Researcher: The target is a DUF86 domain-containing protein from Opitutae.

Target sequence: MPRKLEKLVHDARGACDELRTFTRGKTYEDLLEDRGLQLILERLFEVLGEALNRLRNLDEEAFQQITDGHRIIGTRNLLAHGYDVVDHEILWAAVQSSLGHLEKDLERILHT

Starting minibinder: MRRRRRHLSRRERRRRRRRRRRQLEVLIPEYKKFIEELKEEEEANGGGDEELQDNLEFLTTNLKMMEKEYKALKKEQ

Predicted structure:
Amino acid sequence: MPRKLEKLVHDARGACDELRTFTRGKTYEDLLEDRGLQLILERLFEVLGEALNRLRNLDEEAFQQITDGHRIIGTRNLLAHGYDVVDHEILWAAVQSSLGHLEKDLERILHT
Amino acid sequence: MRRRRRHLSRRERRRRRRRRRRQLEVLIPEYKKFIEELKEEEEANGGGDEELQDNLEFLTTNLKMMEKEYKALKKEQ
């Protein structure tokens, strides 16, 4: 595996690990009352989406193994441009429903 | 780690559901409008725009989820 691709995959996995760490044991109600956690999630999805975007630019075939890749990059794009369409419920749902699949896809890339 | 879970009363839970329903009543039409604008842009460009594809995937996936949530919230009233 090229060193640059491996680094981007590890950057994305690192963001996933942090998303899980900061949300473990939390509820959506906790998120609504914790502005610091809200900002952490926003930042981590920006980091994650940027890593996936760079991964796509570097190796399109590896990116195609990531089922939710376009959606996660879209999350980063809309957050970065300040659109009001991204709310914390959506970020929370993405952690609960999509993060596991992403982590498995990233692991698969590392082992090919 | 000193973490306190919020204890929500029945009244507070009802207020949060109403707030979310109202949020969705704003967000769902905004998503539909934005999706239509991006689809028209995609047709005009002949496709192939990765940023448009990324943004459309985000909006369409979350619109489906929001519509499902909204229907559930209306049934609980």

All structures and binding effects discussed here come from computer prediction, not from laboratory measurement.

The first round changes the binder's E to K at position 30, in its first helix. What does that do?

Modeller: E30 has no lasting contact with the target, and the edit is predicted to strengthen binding. K30 forms a salt bridge with D84 in a target loop, and the binder's R16 gains one with target E29. A positive charge probably suits this acidic loop better than a negative one. The variant becomes the baseline.

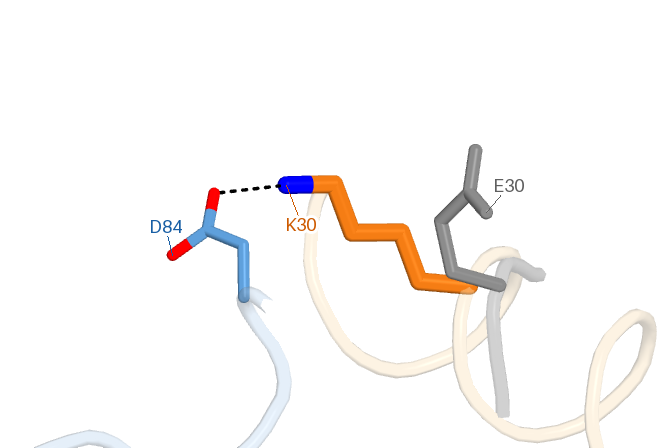
E to K at position 30 beside target D84, with the old side chain gray, the new one orange and the target blue. These views use one predicted model apiece and draw its polar contacts as dashes; the description keeps to bonds found in a majority of the models.

Researcher: What about L to F at position 59, in the second helix?

Modeller: L59 rests against target L78. With phenylalanine, the design is predicted to bind far worse, and no reliable bound arrangement emerges. The rigid ring may be too bulky for a space that leucine fits. The baseline keeps L59.

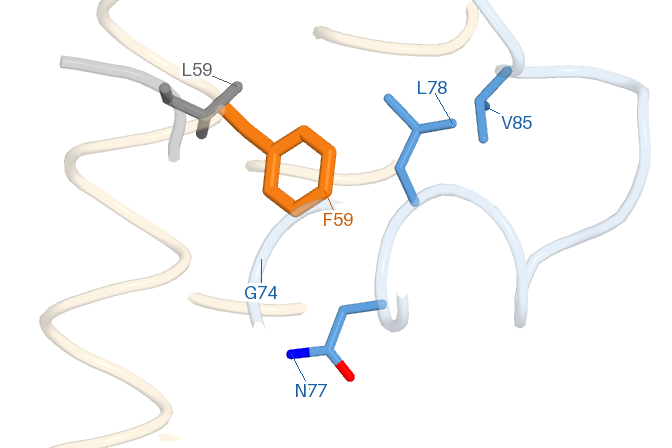
L to F at position 59, with target G74, N77, L78 and V85.

Researcher: And if L to F at position 59 comes with R to E at position 4?

Modeller: The binder's R4 lies in a loop with no stable hold on the target, while L59 meets target L78. The pair scores far below the baseline, again with an uncertain placement, and is dropped. The phenylalanine does comparable damage alone, so this says little about position 4.

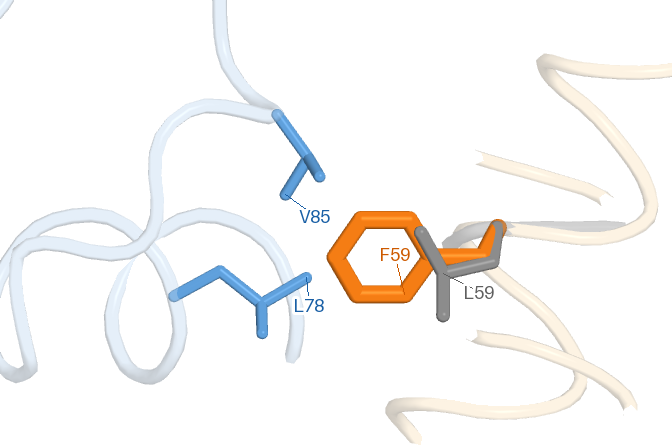
L to F at position 59, overlaid on the earlier design's pose, near target L78 and V85.

Researcher: Next come E to A at position 51 and D to H at position 54, both in the second helix.

Modeller: E51 only grazes target N77 and H81. D54 makes a salt bridge with target R56, hydrogen bonds to H70, and lies against H70 and I73. The variant underperforms in silico and cannot be placed with confidence. Losing the aspartate's charge is a plausible cause, though the two edits can't be separated. Neither is kept.

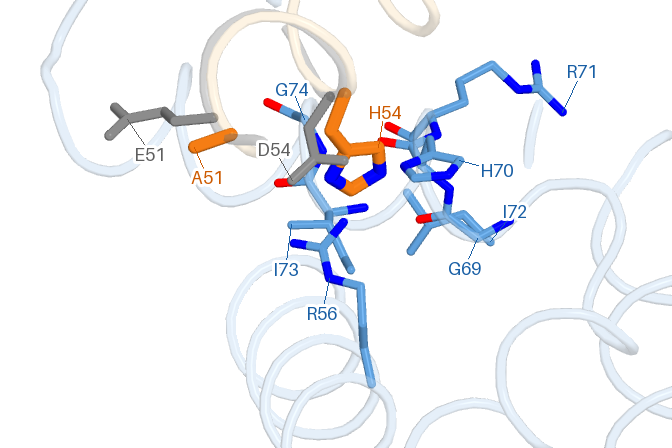
E to A at position 51 and D to H at position 54, overlaid on the earlier design's pose, with target residues including R56, H70 and I73.

Researcher: How does R to M at position 16 fare?

Modeller: R16, in the first helix, lies against target E29 and pairs with its charge. Predicted binding is essentially unchanged. M16 finds no consistent partner, while the binder's E51 picks up a hydrogen bond to target H81. The salt bridge seems dispensable, but with nothing gained overall, R16 stays.

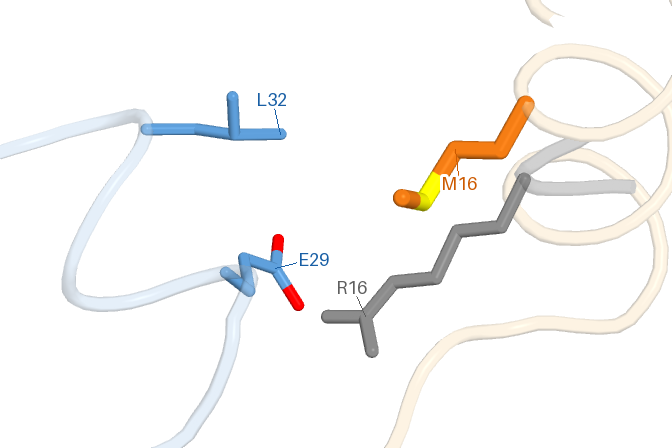
R to M at position 16, with target E29 and L32.

Researcher: What happens with E to V at position 57?

Modeller: E57 leans on target H70 and R71 from the second helix. The variant scores level with the baseline. Valine touches the same residues, suggesting that the acidic group isn't essential. Elsewhere, binder F34 meets target V85, and binder E51 touches N77 and hydrogen bonds to H81. The edit isn't adopted.

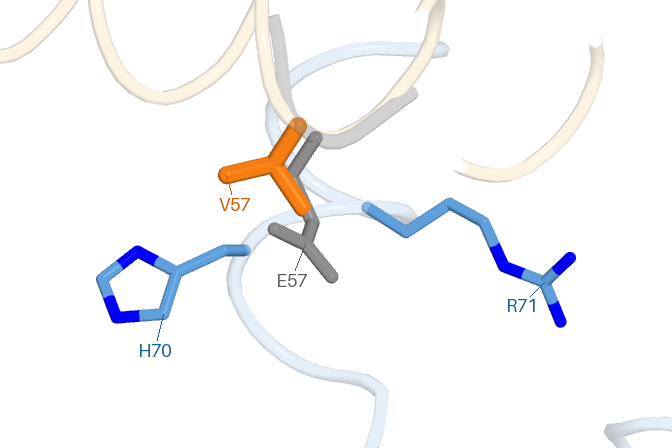
E to V at position 57, with target H70 and R71.

Researcher: Take two edits in the first helix: E to R at position 12 and L to Y at position 27.

Modeller: E12 has no regular target partner, and L27 just brushes target D84 and D87. The variant is predicted to bind about as well as the baseline, which stands. R12 also stays clear of the target, while Y27 settles against D87. That added contact brings no evident benefit.

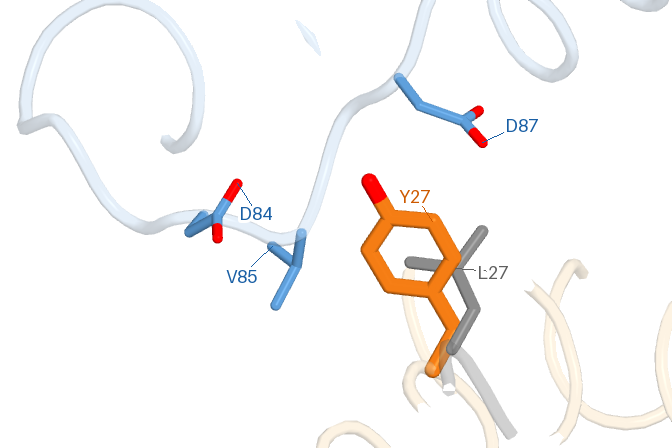
L to Y at position 27, with target D84, V85 and D87.

Researcher: What about D to M at position 54, on its own?

Modeller: That replaces the aspartate that engages target R56, H70 and I73. It is predicted to weaken binding severely, leaving no dependable pose. Like histidine, methionine is larger and lacks the negative charge, so this site probably wants a short, acidic side chain. D54 stays.

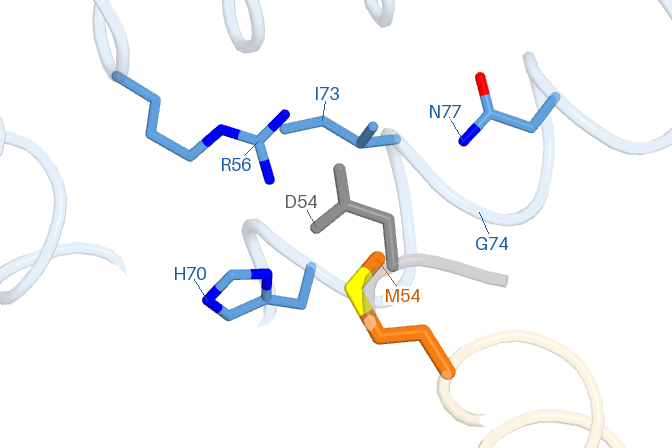
D to M at position 54, with target R56, H70, I73, G74 and N77.

Researcher: And Y to H at position 31?

Modeller: From the first helix, Y31 lies against target V85 and hydrogen bonds to its backbone. The histidine variant scores below the baseline, with its position on the target unresolved. The shorter side chain may be unable to reach that backbone or cover the valine as well. The tyrosine is retained.

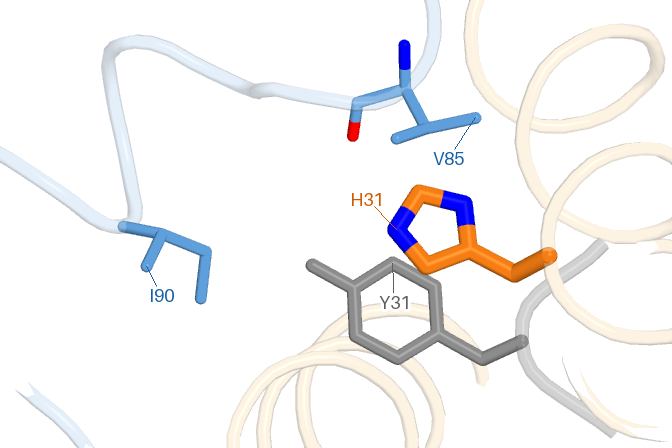
Y to H at position 31, with target V85 and I90.

Researcher: The next round combines R to E at position 4 with T to Y at position 61.

Modeller: R4 makes no steady contact, and T61, in the second helix, touches target R71. Together the edits are predicted to strengthen binding greatly, and both enter the baseline. Y61 lies against R71, E4 remains off the target, and binder K30 now also touches target V85. An aromatic ring offers arginine a broad face and possibly a cation–π interaction. That makes tyrosine the likelier contributor, but no variant isolates it, and the charge reversal at position 4 could matter too.

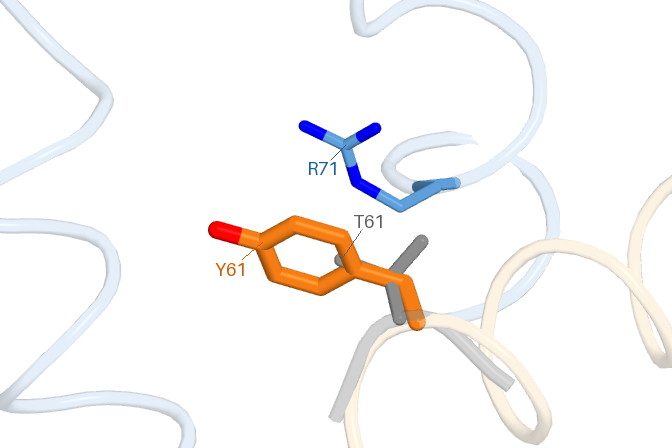
T to Y at position 61, with target R71.

Researcher: What does E to L at position 50 do?

Modeller: E50, in the second helix, lies along target R56 and forms a salt bridge with it. The leucine variant outperforms the baseline in silico and replaces it. L50 still touches R56, without the charge pairing, and binder Q53 gains contact with target H70. Leucine may suit the nonpolar stem of the arginine, while binder D54 still answers its charge. In the starting design E50 also sits near target E60, so relief of repulsion may help.

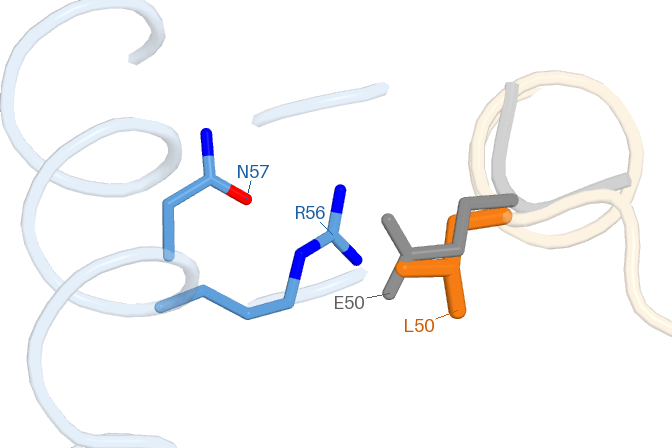
E to L at position 50, with target R56 and N57.

Researcher: How does R to M at position 16 behave on this baseline?

Modeller: R16 still has its contact and salt bridge with target E29. The swap makes no real difference to predicted binding and isn't kept. This time M16 rests on target E29 and L32, so nonpolar contact may offset the lost charge pair. Given the earlier result, the position may simply contribute little.

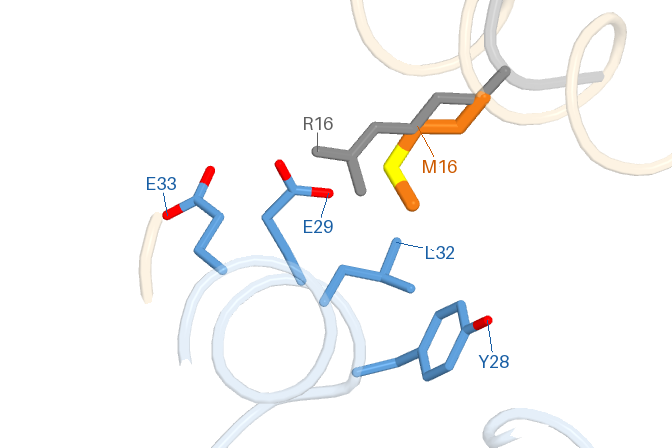
R to M at position 16, with target Y28, E29, L32 and E33.

Researcher: Now consider L to Y at position 27 with F to Y at position 58.

Modeller: L27 is in faint contact with target D87. F58, in the second helix, nestles among target G74, T75, L78, V86 and I90. The pair underperforms by a wide margin in silico and is discarded. Y27 lies against D87, and Y58 keeps the same neighbours, so the contacts alone don't explain the drop. Y27 appeared harmless earlier, which casts suspicion on position 58 without settling the matter.

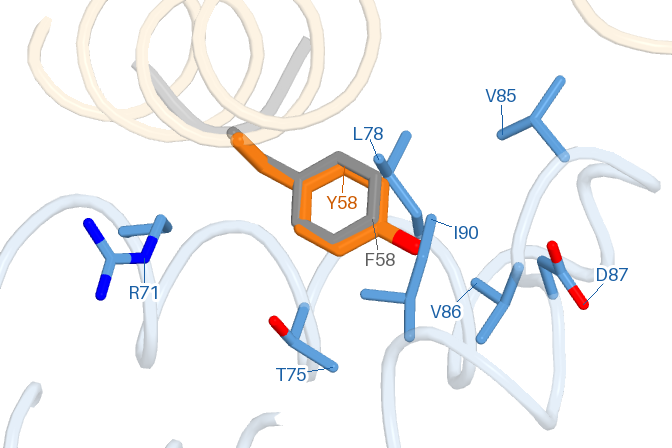
F to Y at position 58, with target residues including T75, L78, V86 and I90.

Researcher: What about Y to F at position 31 with Q to D at position 53?

Modeller: Y31 holds target V85 through side-chain contact and a backbone hydrogen bond, and Q53, in the second helix, touches target H70. The variant is predicted to bind much worse, so both originals stay. Neither new residue keeps a stable target contact. Phenylalanine lacks the hydroxyl for that hydrogen bond, which fits the histidine result, but the shorter, charged D53 could share the blame.

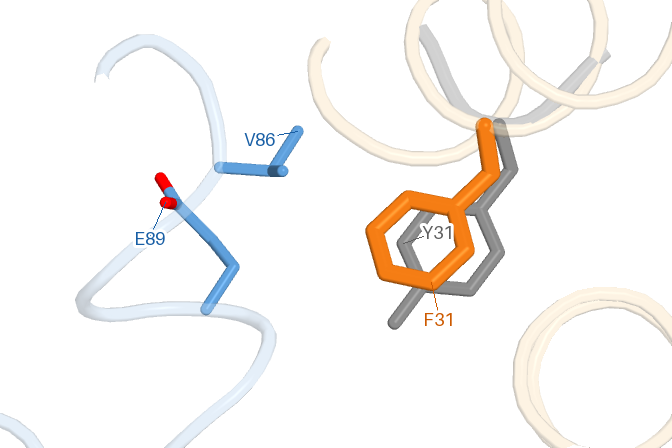
Y to F at position 31, with the old binder overlaid on the new pose, near target V86 and E89.

Researcher: And E to R at position 12 alone?

Modeller: E12 doesn't engage the target, and the variant scores much the same as the baseline. R12 finds no partner either, which probably explains the indifference. The salt bridge between binder K30 and target D84 disappears without an apparent net cost. The baseline is unchanged.

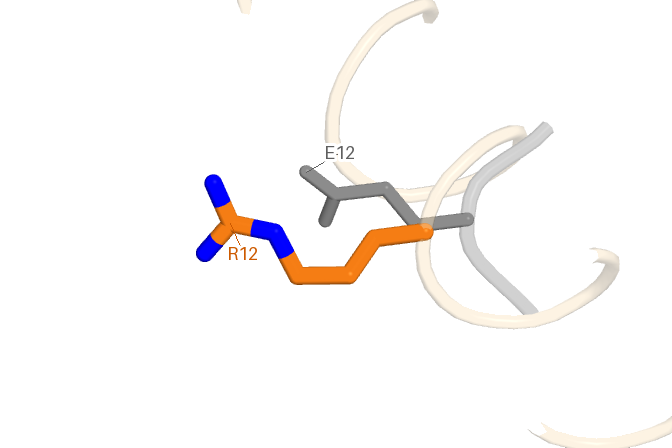
E to R at position 12, with no target residue close enough to be drawn.

Researcher: What does F to Y at position 58 do by itself?

Modeller: F58 occupies the largely nonpolar patch formed by target G74, T75, L78, V86 and I90. The edit is predicted to weaken binding, though less than it does alongside Y27. Tyrosine touches the same residues, so the likely cost is crowding or burying its hydroxyl without a hydrogen-bond partner. F58 is kept.

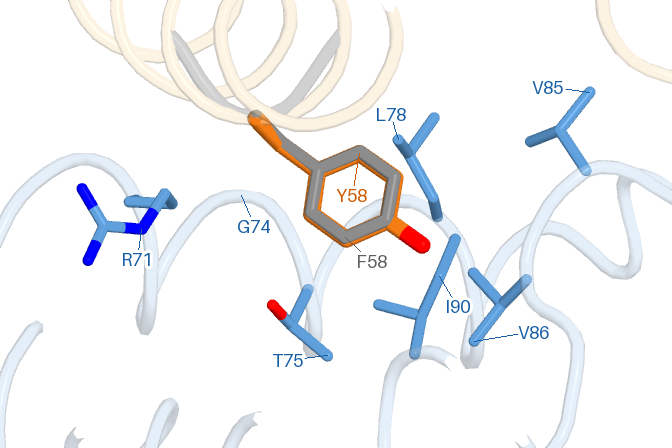
F to Y at position 58, with target residues including G74, T75, L78, V86 and I90.

Researcher: How about F to M at position 34?

Modeller: F34, in the first helix, contacts target L78, Y83 and V85. With methionine, predicted binding holds about steady. M34 keeps only the V85 contact, suggesting that a flexible nonpolar side chain is enough here. The baseline retains F34.

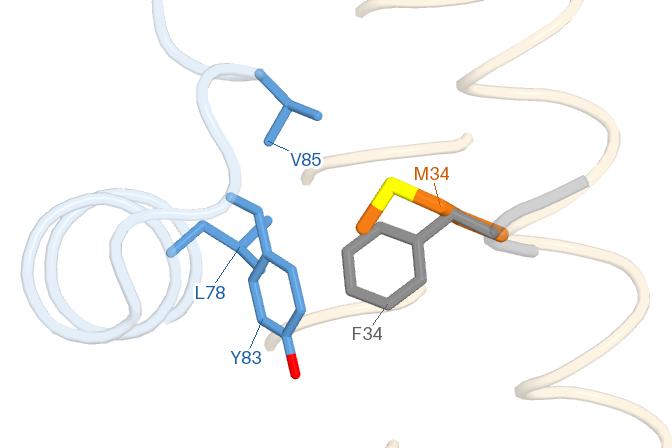
F to M at position 34, with target L78, Y83 and V85.

Researcher: Which design comes out best overall?

Modeller: The one carrying R to E at position 4, E to K at position 30, E to L at position 50 and T to Y at position 61. It scores far above the starting design, with a confidently predicted interface.

Its sequence is: MRRERRHLSRRERRRRRRRRRRQLEVLIPKYKKFIEELKEEEEANGGGDLELQDNLEFLTYNLKMMEKEYKALKKEQ

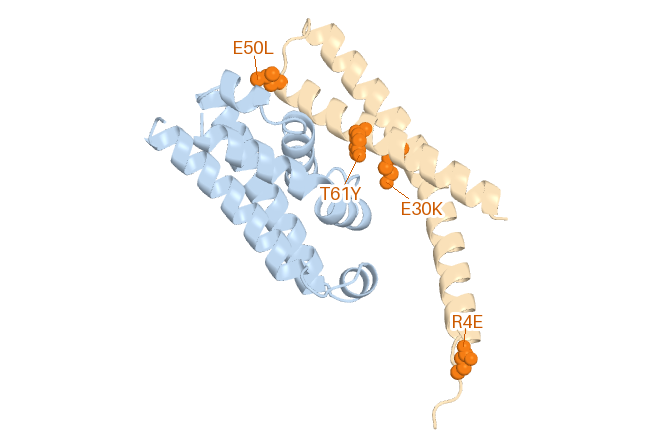
The final complex, with the target pale blue, the binder pale orange and the side chains that differ from the start as orange spheres.

Researcher: So what does this target want from a binder?

Modeller: The predictions favor a closely fitted nonpolar core: binder F58 on the target patch around G74, L78, V86 and I90, with L59 beside it on L78 and V85. Around that core, they favor a short acid at binder position 54 for target R56 and H70, and a tyrosine at 31 to reach the backbone of target V85.

They also prefer lysine at binder position 30 near target D84, and leucine at 50 against target R56. Tyrosine at 61 against target R71 looks favorable, though its predicted benefit appears only together with binder E4. Binder positions 12, 16, 34 and 57 tolerate the substitutions tried.

The changes to avoid, by these predictions, are a bulky ring at binder position 59, an added hydroxyl at 58, loss of the aspartate at 54 and replacement of the tyrosine at 31.